Q: The target is the UPF0235 protein C15orf40 homolog from Muroidea: MPKKAGATSKGKNQTKEPETPPPPTGPVATDSKGFVTIAIHAKPGSKQNAVTDLNTEAVGVAIAAPPSEGEANAELCRYLSKVLDLRKSDVVLDKGGKSREKVVKLLASTTPEEVLEKLRTEAEKK

The starting binder is a nanobody: DVQLQASGGGSVQAGGSLRLSCVASQNILNFVALGWYRQVPGSQRERVALIGRNSIKYAGSVEGRFTISRDNAKNSIYLQMNNLKPEDSAVYYCRAVNYESYWGQGTQVTVSS

Computed backbone of the complex, before any changes:
Amino acid sequence: MPKKAGATSKGKNQTKEPETPPPPTGPVATDSKGFVTIAIHAKPGSKQNAVTDLNTEAVGVAIAAPPSEGEANAELCRYLSKVLDLRKSDVVLDKGGKSREKVVKLLASTTPEEVLEKLRTEAEKK
Amino acid sequence: DVQLQASGGGSVQAGGSLRLSCVASQNILNFVALGWYRQVPGSQRERVALIGRNSIKYAGSVEGRFTISRDNAKNSIYLQMNNLKPEDSAVYYCRAVNYESYWGQGTQVTVSS
């Protein structure tokens, strides 16, 4: 499969290399307006906040709040703002207010790669 | 099962340079990001540098002195460390990340004043 040349190869006109598809970020994507989104599988009623798992479809998040949708949604966004080192106002629930399958949107400048790395790191703390 | 082998550590005087290498057993294009981390005994592992497809991030303490790069053909990433300081002394680990992550064994860097 084609591989990128070194970091400076794109500035040279001698050889064009095929653009490889970006690696999948799984549950972390970019919407049509350029905002990073995270697919969440919510697990409310937990004793502690945690990123419990990451797979191709969702980030599992244990939420230390009652399973009431308002309380769980607020705590989810607050927790993720701390995990991602973002302001609370930059982490908003985009979809799934009444569902365990939620989408969170990030209003700050970031990348899916950095977001995935931070979520993976949090999952390793357990 | 991804294997990462880090190398290039050693002892150097302050102001010196070292270049770390990390070789993956798989195509590094399979990962969303790759990075270098460091740890001193008794502390948590800290991120030093992260390279994604369209982004590079550095810890503030190393910005301007360290450069992360990759060579996709050799399934490798590198950390060029210039103007080394004693506080840079640590075990350095490489990491490959997608929805799982894989860690190398680490390579010791020691900077004497």

How does it sit?

A: The complexes are modeled, so every structure and outcome is a prediction rather than a measurement. Numbering is sequential along each chain, not by an antibody scheme.

The binder faces an acidic helix: its Arg47, Lys57 and Arg95 form salt bridges among target Glu114, Glu117 and Glu124. CDR1 and CDR2 meet a proline-rich loop, while CDR3 spans target Arg120 and Leu54 to Thr56.

Q: What does L29W+L50M+Y99W do?

A: Binder Leu29 grazes target Thr20 and Pro23, Leu50 rests on target Glu114 and Glu117, and Tyr99 covers target Leu54 to Thr56. The candidate is predicted to bind far worse. No reliable pose emerges, and the mutations' effects cannot be separated.

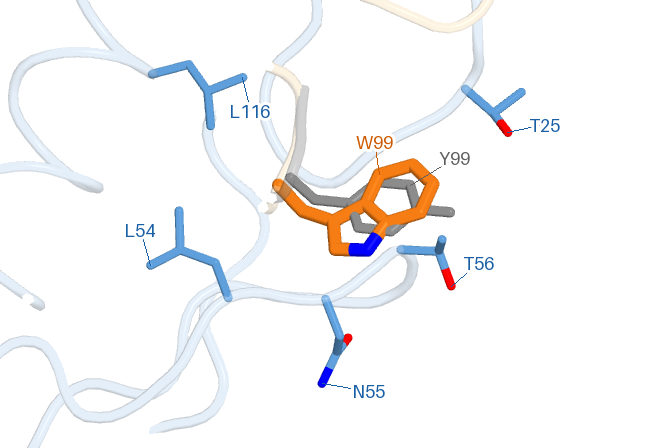
Y99W near target Leu54, Asn55 and Thr56, with the old side chain gray, the new orange and target residues blue. Here and below, any dashes link polar atoms that lie close in one sampled model; the description keeps to bonds found in a majority of the models.

Q: And N27Y+L29S+S55L?

A: Binder Asn27 has no lasting contact, Leu29 skims the loop, and Ser55 brushes target Thr111. A large loss is predicted, with no dependable pose. Such light contacts don't explain it.

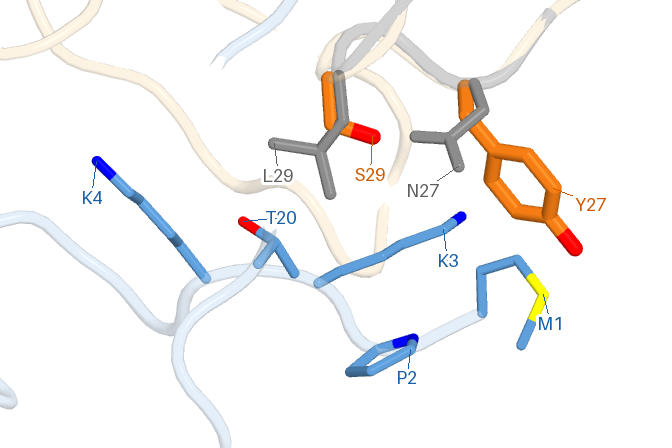
L29S and N27Y, overlaid on the parent's pose, near target Met1 to Lys4 and Thr20.

Q: What about L29N+L34F+Y99L?

A: Binder Leu29 skims the loop, Leu34 lacks steady contact, and Tyr99 has a backbone hydrogen bond to target Arg120 besides its packing. This candidate is predicted to bind more tightly and becomes the parent.

Leu99 keeps that bond and the packing on target Asn55 and Thr56, but leaves Leu54. Binder Glu100 gains a salt bridge to target Arg120, while contacts at 29 and 34 are unchanged. The smaller leucine may let CDR3 settle better, though this candidate alone cannot assign credit.

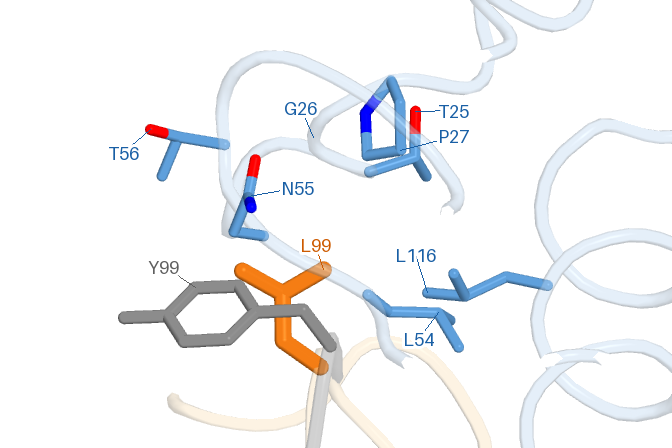
Y99L near target Pro27, Leu54, Asn55 and Thr56.

Q: How does V32Y fare?

A: Binder Val32 lies against target Pro23, Thr25, Glu113 and Leu116. The mutation is expected to enhance affinity and is carried forward. Tyr32 contacts target Pro24 and Leu116 and hydrogen-bonds to the Thr25 backbone, while binder Leu99 gains target Pro27. Tyrosine probably suits this loop by offering a ring to proline and a hydroxyl to exposed backbone.

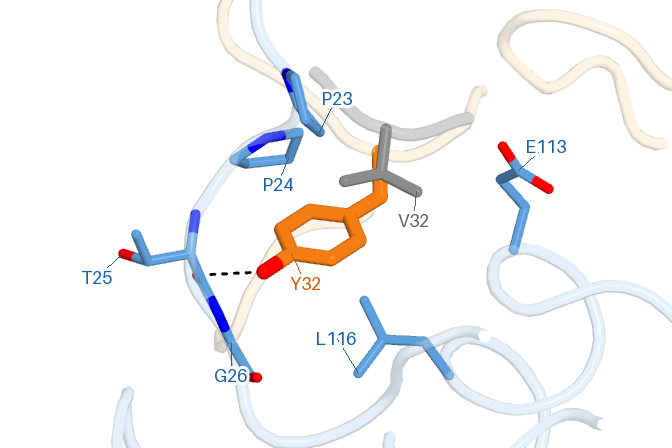
V32Y beside target Pro24, Thr25 and Leu116.

Q: And L50I+N98L+E100F?

A: Binder Leu50 rests on the helix glutamates, Asn98 brushes target Leu116 and Arg120, and Glu100 pairs with that arginine. Binding is predicted to be much weaker, and the pose is uncertain. Losing the salt bridge may contribute.

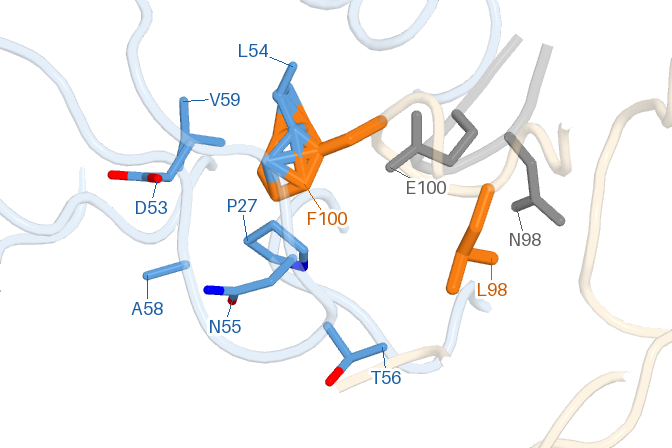
E100F and N98L near target Pro27 and Asp53 to Thr56.

Q: What happens with I56V?

A: Binder Ile56 makes no steady target contact. Predicted binding is essentially unchanged, so the parent stays. Neighboring Lys57 picks up packing against target Glu114, without evident benefit.

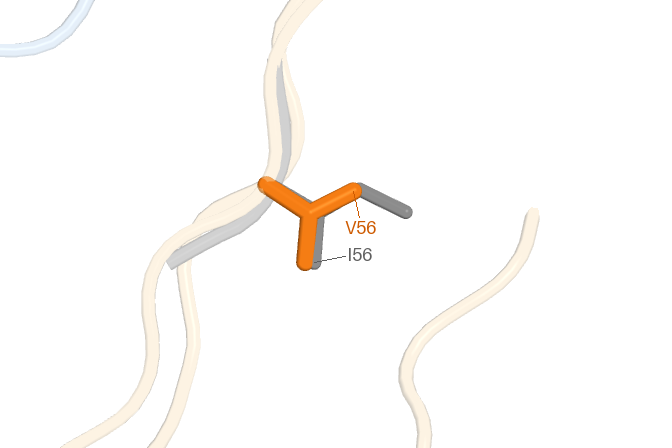
I56V, with no target residue close enough to draw.

Q: And Y32V+I56A+N98S?

A: Binder Tyr32 holds the loop, Ile56 lacks a steady partner, and Asn98 skims the helix. The set is expected to reduce affinity sharply. No clear pose results; undoing the tyrosine is a likely contributor.

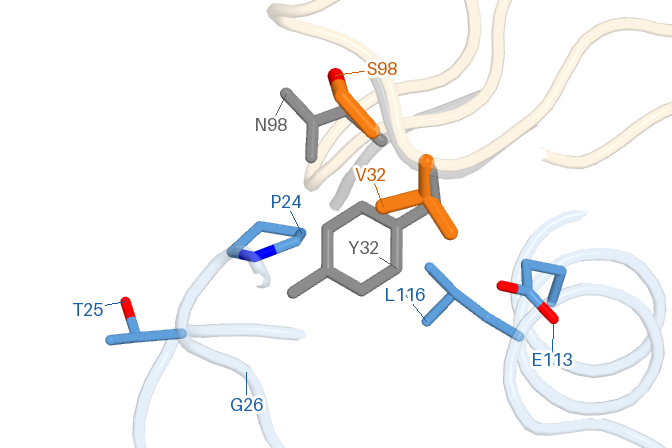
Y32V and N98S, overlaid on the parent's pose, near target Pro24, Thr25 and Leu116.

Q: What of L50R+N54H+L99Q?

A: Binder Leu50 meets target Glu114 and Glu117, Asn54 grazes target Glu113, and Leu99 contacts target Pro27, Asn55 and Thr56. The candidate is predicted to bind far more weakly and cannot be placed reliably. Replacing both leucines with polar residues may spoil packing, despite arginine's complementary charge.

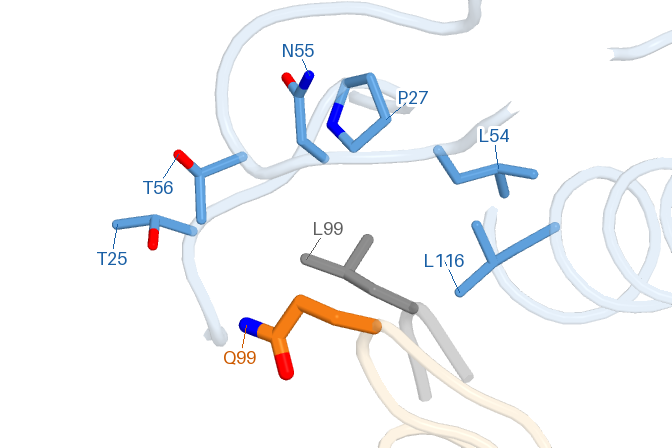
L99Q, overlaid on the parent's pose, near target Pro27, Asn55 and Thr56.

Q: How about R53W?

A: In the parent, Arg53 hydrogen-bonds to the target's Pro22 backbone, leans on Pro23, and bonds through its own backbone to target Glu113. The result is a large predicted loss, without a trustworthy pose. Tryptophan probably cannot reproduce arginine's flexible hydrogen-bonding reach.

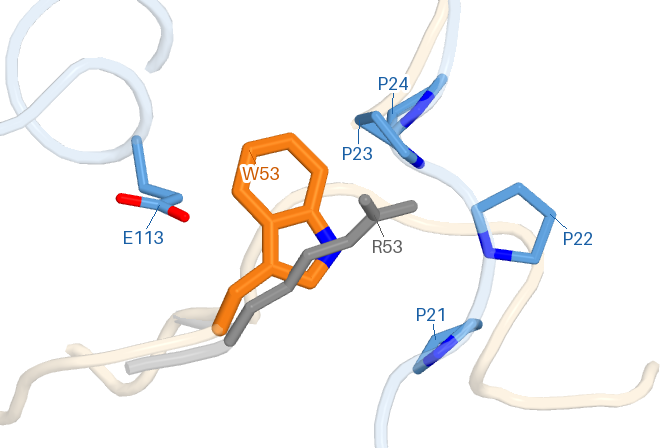
R53W, overlaid on the parent's pose, near target Pro22, Pro23 and Glu113.

Q: And V97K?

A: Binder Val97 nestles against target Glu117 and Arg120. Lysine is predicted to diminish binding greatly. The pose is unresolved, but a long cation may crowd this spot or repel the arginine.

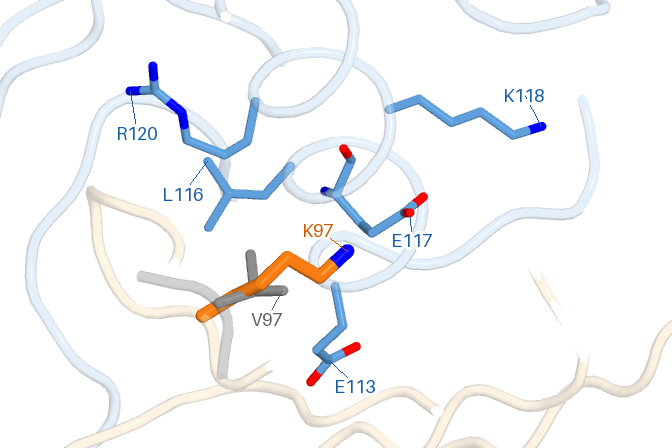
V97K, overlaid on the parent's pose, near target Glu117 and Arg120.

Q: What does G52H do?

A: Binder Gly52 just reaches target Glu113. Much worse binding is predicted, with no settled pose. There may be no room for a bulky side chain.

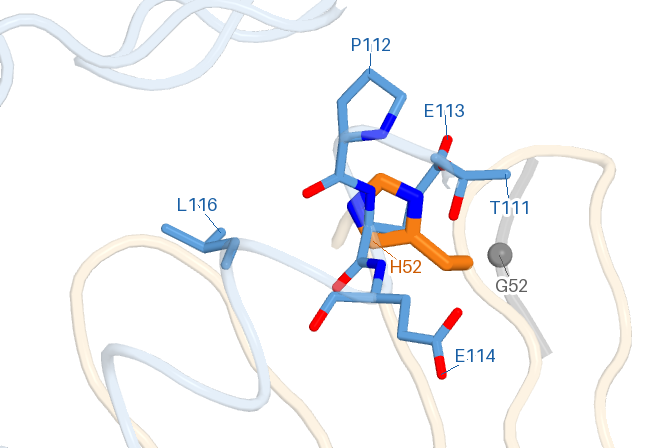
G52H, overlaid on the parent's pose, near target Thr111 to Glu114.

Q: And L99Y?

A: Binder Leu99 sits against target Pro27, Asn55 and Thr56. Restoring tyrosine is expected to reduce affinity. It keeps those contacts and adds target Leu54, so contacts alone don't explain the loss. The reversal does suggest that leucine contributed to the earlier predicted gain.

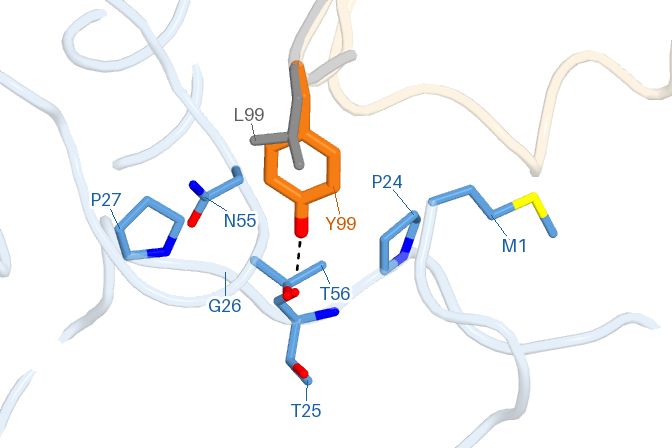
L99Y near target Pro27, Asn55 and Thr56.

Q: What about R53T+S55Y+R95S?

A: Binder Arg53 holds the loop, and Ser55 now rests on target Thr111. Binder Arg95 forms salt bridges with target Glu117 and Glu124 and hydrogen-bonds to Thr121. This candidate is predicted to bind far worse and lacks a reliable pose. Removing both arginines plausibly costs hydrogen bonds and attraction to the acidic helix.

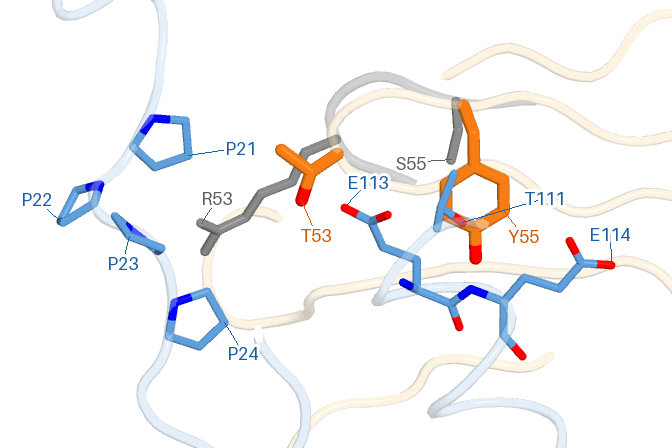
R53T and S55Y, overlaid on the parent's pose, near target Pro22, Pro23 and Thr111.

Q: And S101A?

A: Binder Ser101 touches target Arg120 and hydrogen-bonds to Glu124. The candidate is predicted to bind more weakly. Alanine keeps the packing but loses the bond, and binder Val97 and Glu100 lose their contacts with target Arg120. The hydroxyl may therefore steady this stretch of CDR3.

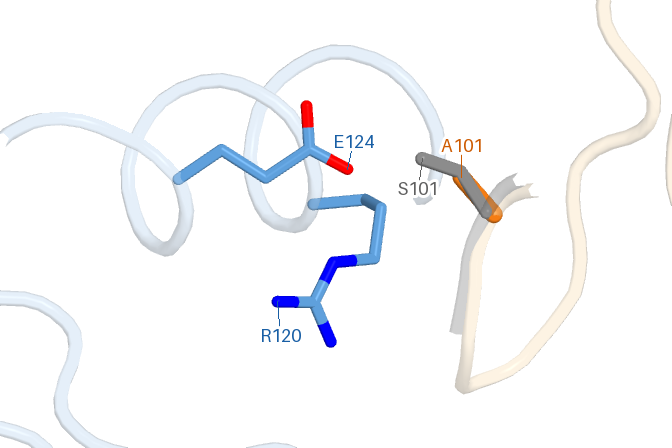
S101A beside target Arg120 and Glu124.

Q: How does V97H fare?

A: Binder Val97 lies against target Glu117 and Arg120. Histidine brings a steep predicted loss and no convincing pose. Together with lysine, it suggests that larger, polar residues fit poorly here.

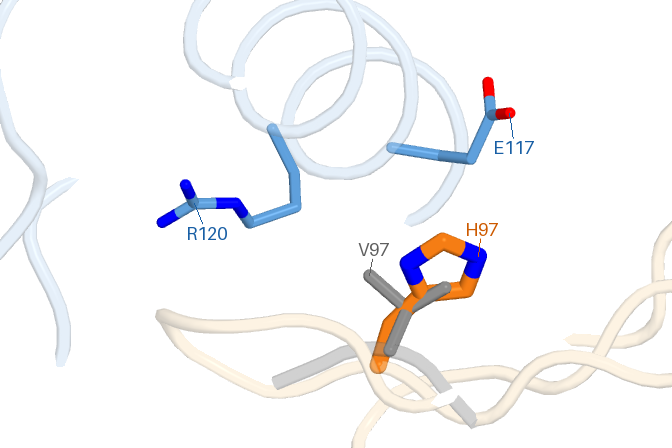
V97H, overlaid on the parent's pose, near target Glu117 and Arg120.

Q: And L99F?

A: Binder Leu99 meets target Pro27, Asn55 and Thr56. Phenylalanine is predicted to diminish binding substantially. It retains these contacts and adds target Gly26, but binder Arg47 loses its packing against target Glu117. As with tyrosine, a rigid ring may fit less comfortably despite touching more.

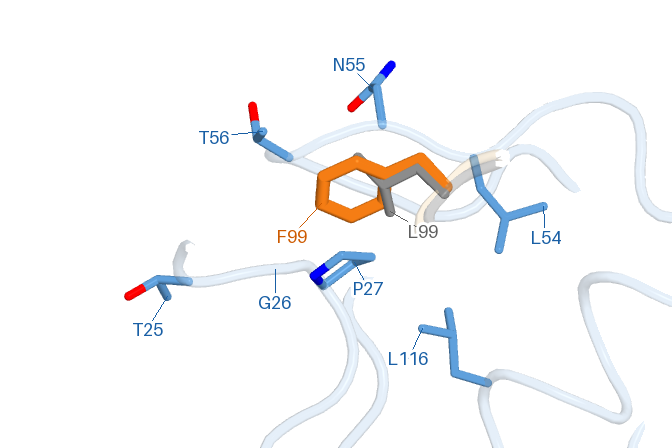
L99F near target Gly26, Pro27, Asn55 and Thr56.

Q: What happens with R53N+S55H+E100F?

A: Binder Arg53 engages the loop, Ser55 contacts target Thr111, and Glu100 pairs with target Arg120. Far weaker binding is expected, and the placement is uncertain. Lost polar contacts may be responsible, but no single mutation can be blamed.

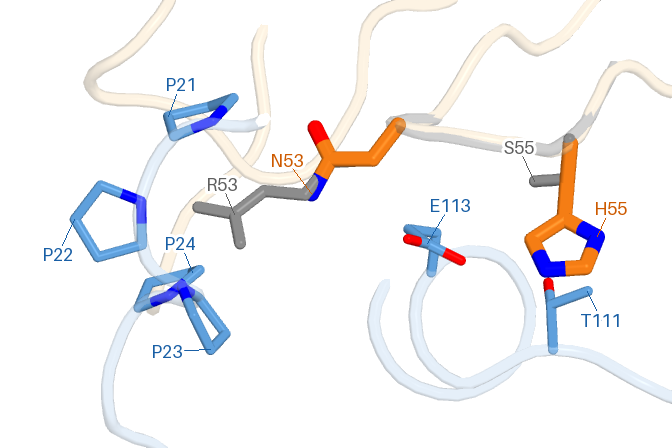
R53N and S55H, overlaid on the parent's pose, near target Pro22, Pro23 and Thr111.

Q: And L99D?

A: Binder Leu99 offers a nonpolar surface to target Pro27, Asn55 and Thr56. Aspartate is expected to reduce affinity severely, leaving no dependable pose. Burying a charge there is probably costly.

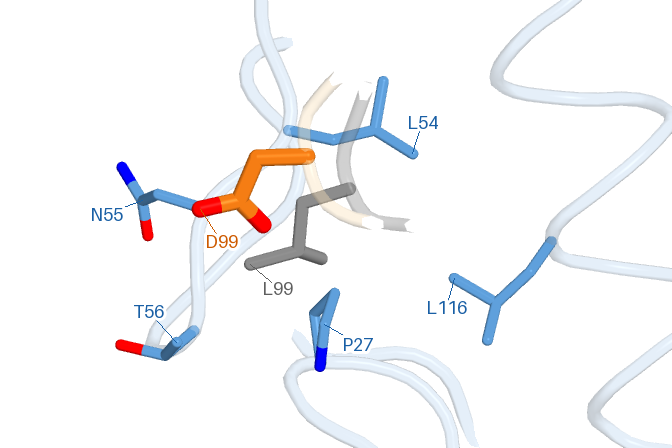
L99D near target Pro27, Asn55 and Thr56.

Q: Which design is best overall?

A: The one carrying L29N+V32Y+L34F+Y99L: DVQLQASGGGSVQAGGSLRLSCVASQNINNFYAFGWYRQVPGSQRERVALIGRNSIKYAGSVEGRFTISRDNAKNSIYLQMNNLKPEDSAVYYCRAVNLESYWGQGTQVTVSS

It is predicted to bind far better than the start, with moderate confidence in its modeled interface.

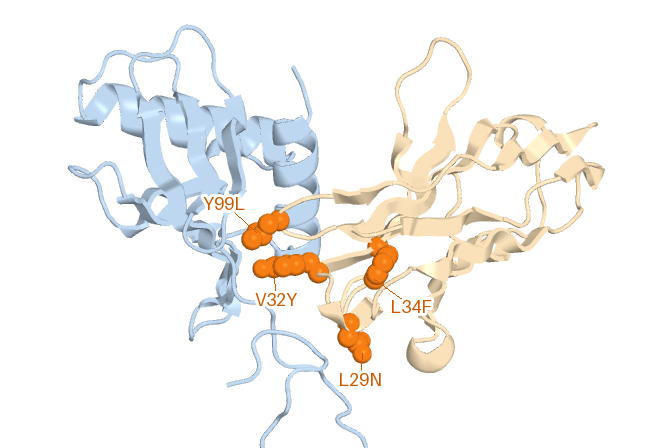
The final complex, with the target pale blue, the binder pale orange and side chains differing from the start as orange spheres.

Q: What does this target want from a binder?

A: The predictions favor binder Arg47, Lys57 and Arg95 against the helix glutamates, supported by hydroxyls from Tyr37 and Ser101 and aliphatic packing from Leu50 and Val97. Binder Glu100 complements target Arg120. Along the proline-rich loop, they favor residues that both pack and hydrogen-bond to backbone, as binder Tyr32 and Arg53 do.

At binder position 99, they prefer leucine to tyrosine, phenylalanine or aspartate. They also argue against histidine at 52, tryptophan at 53, larger polar residues at 97 and removing the hydroxyl at 101.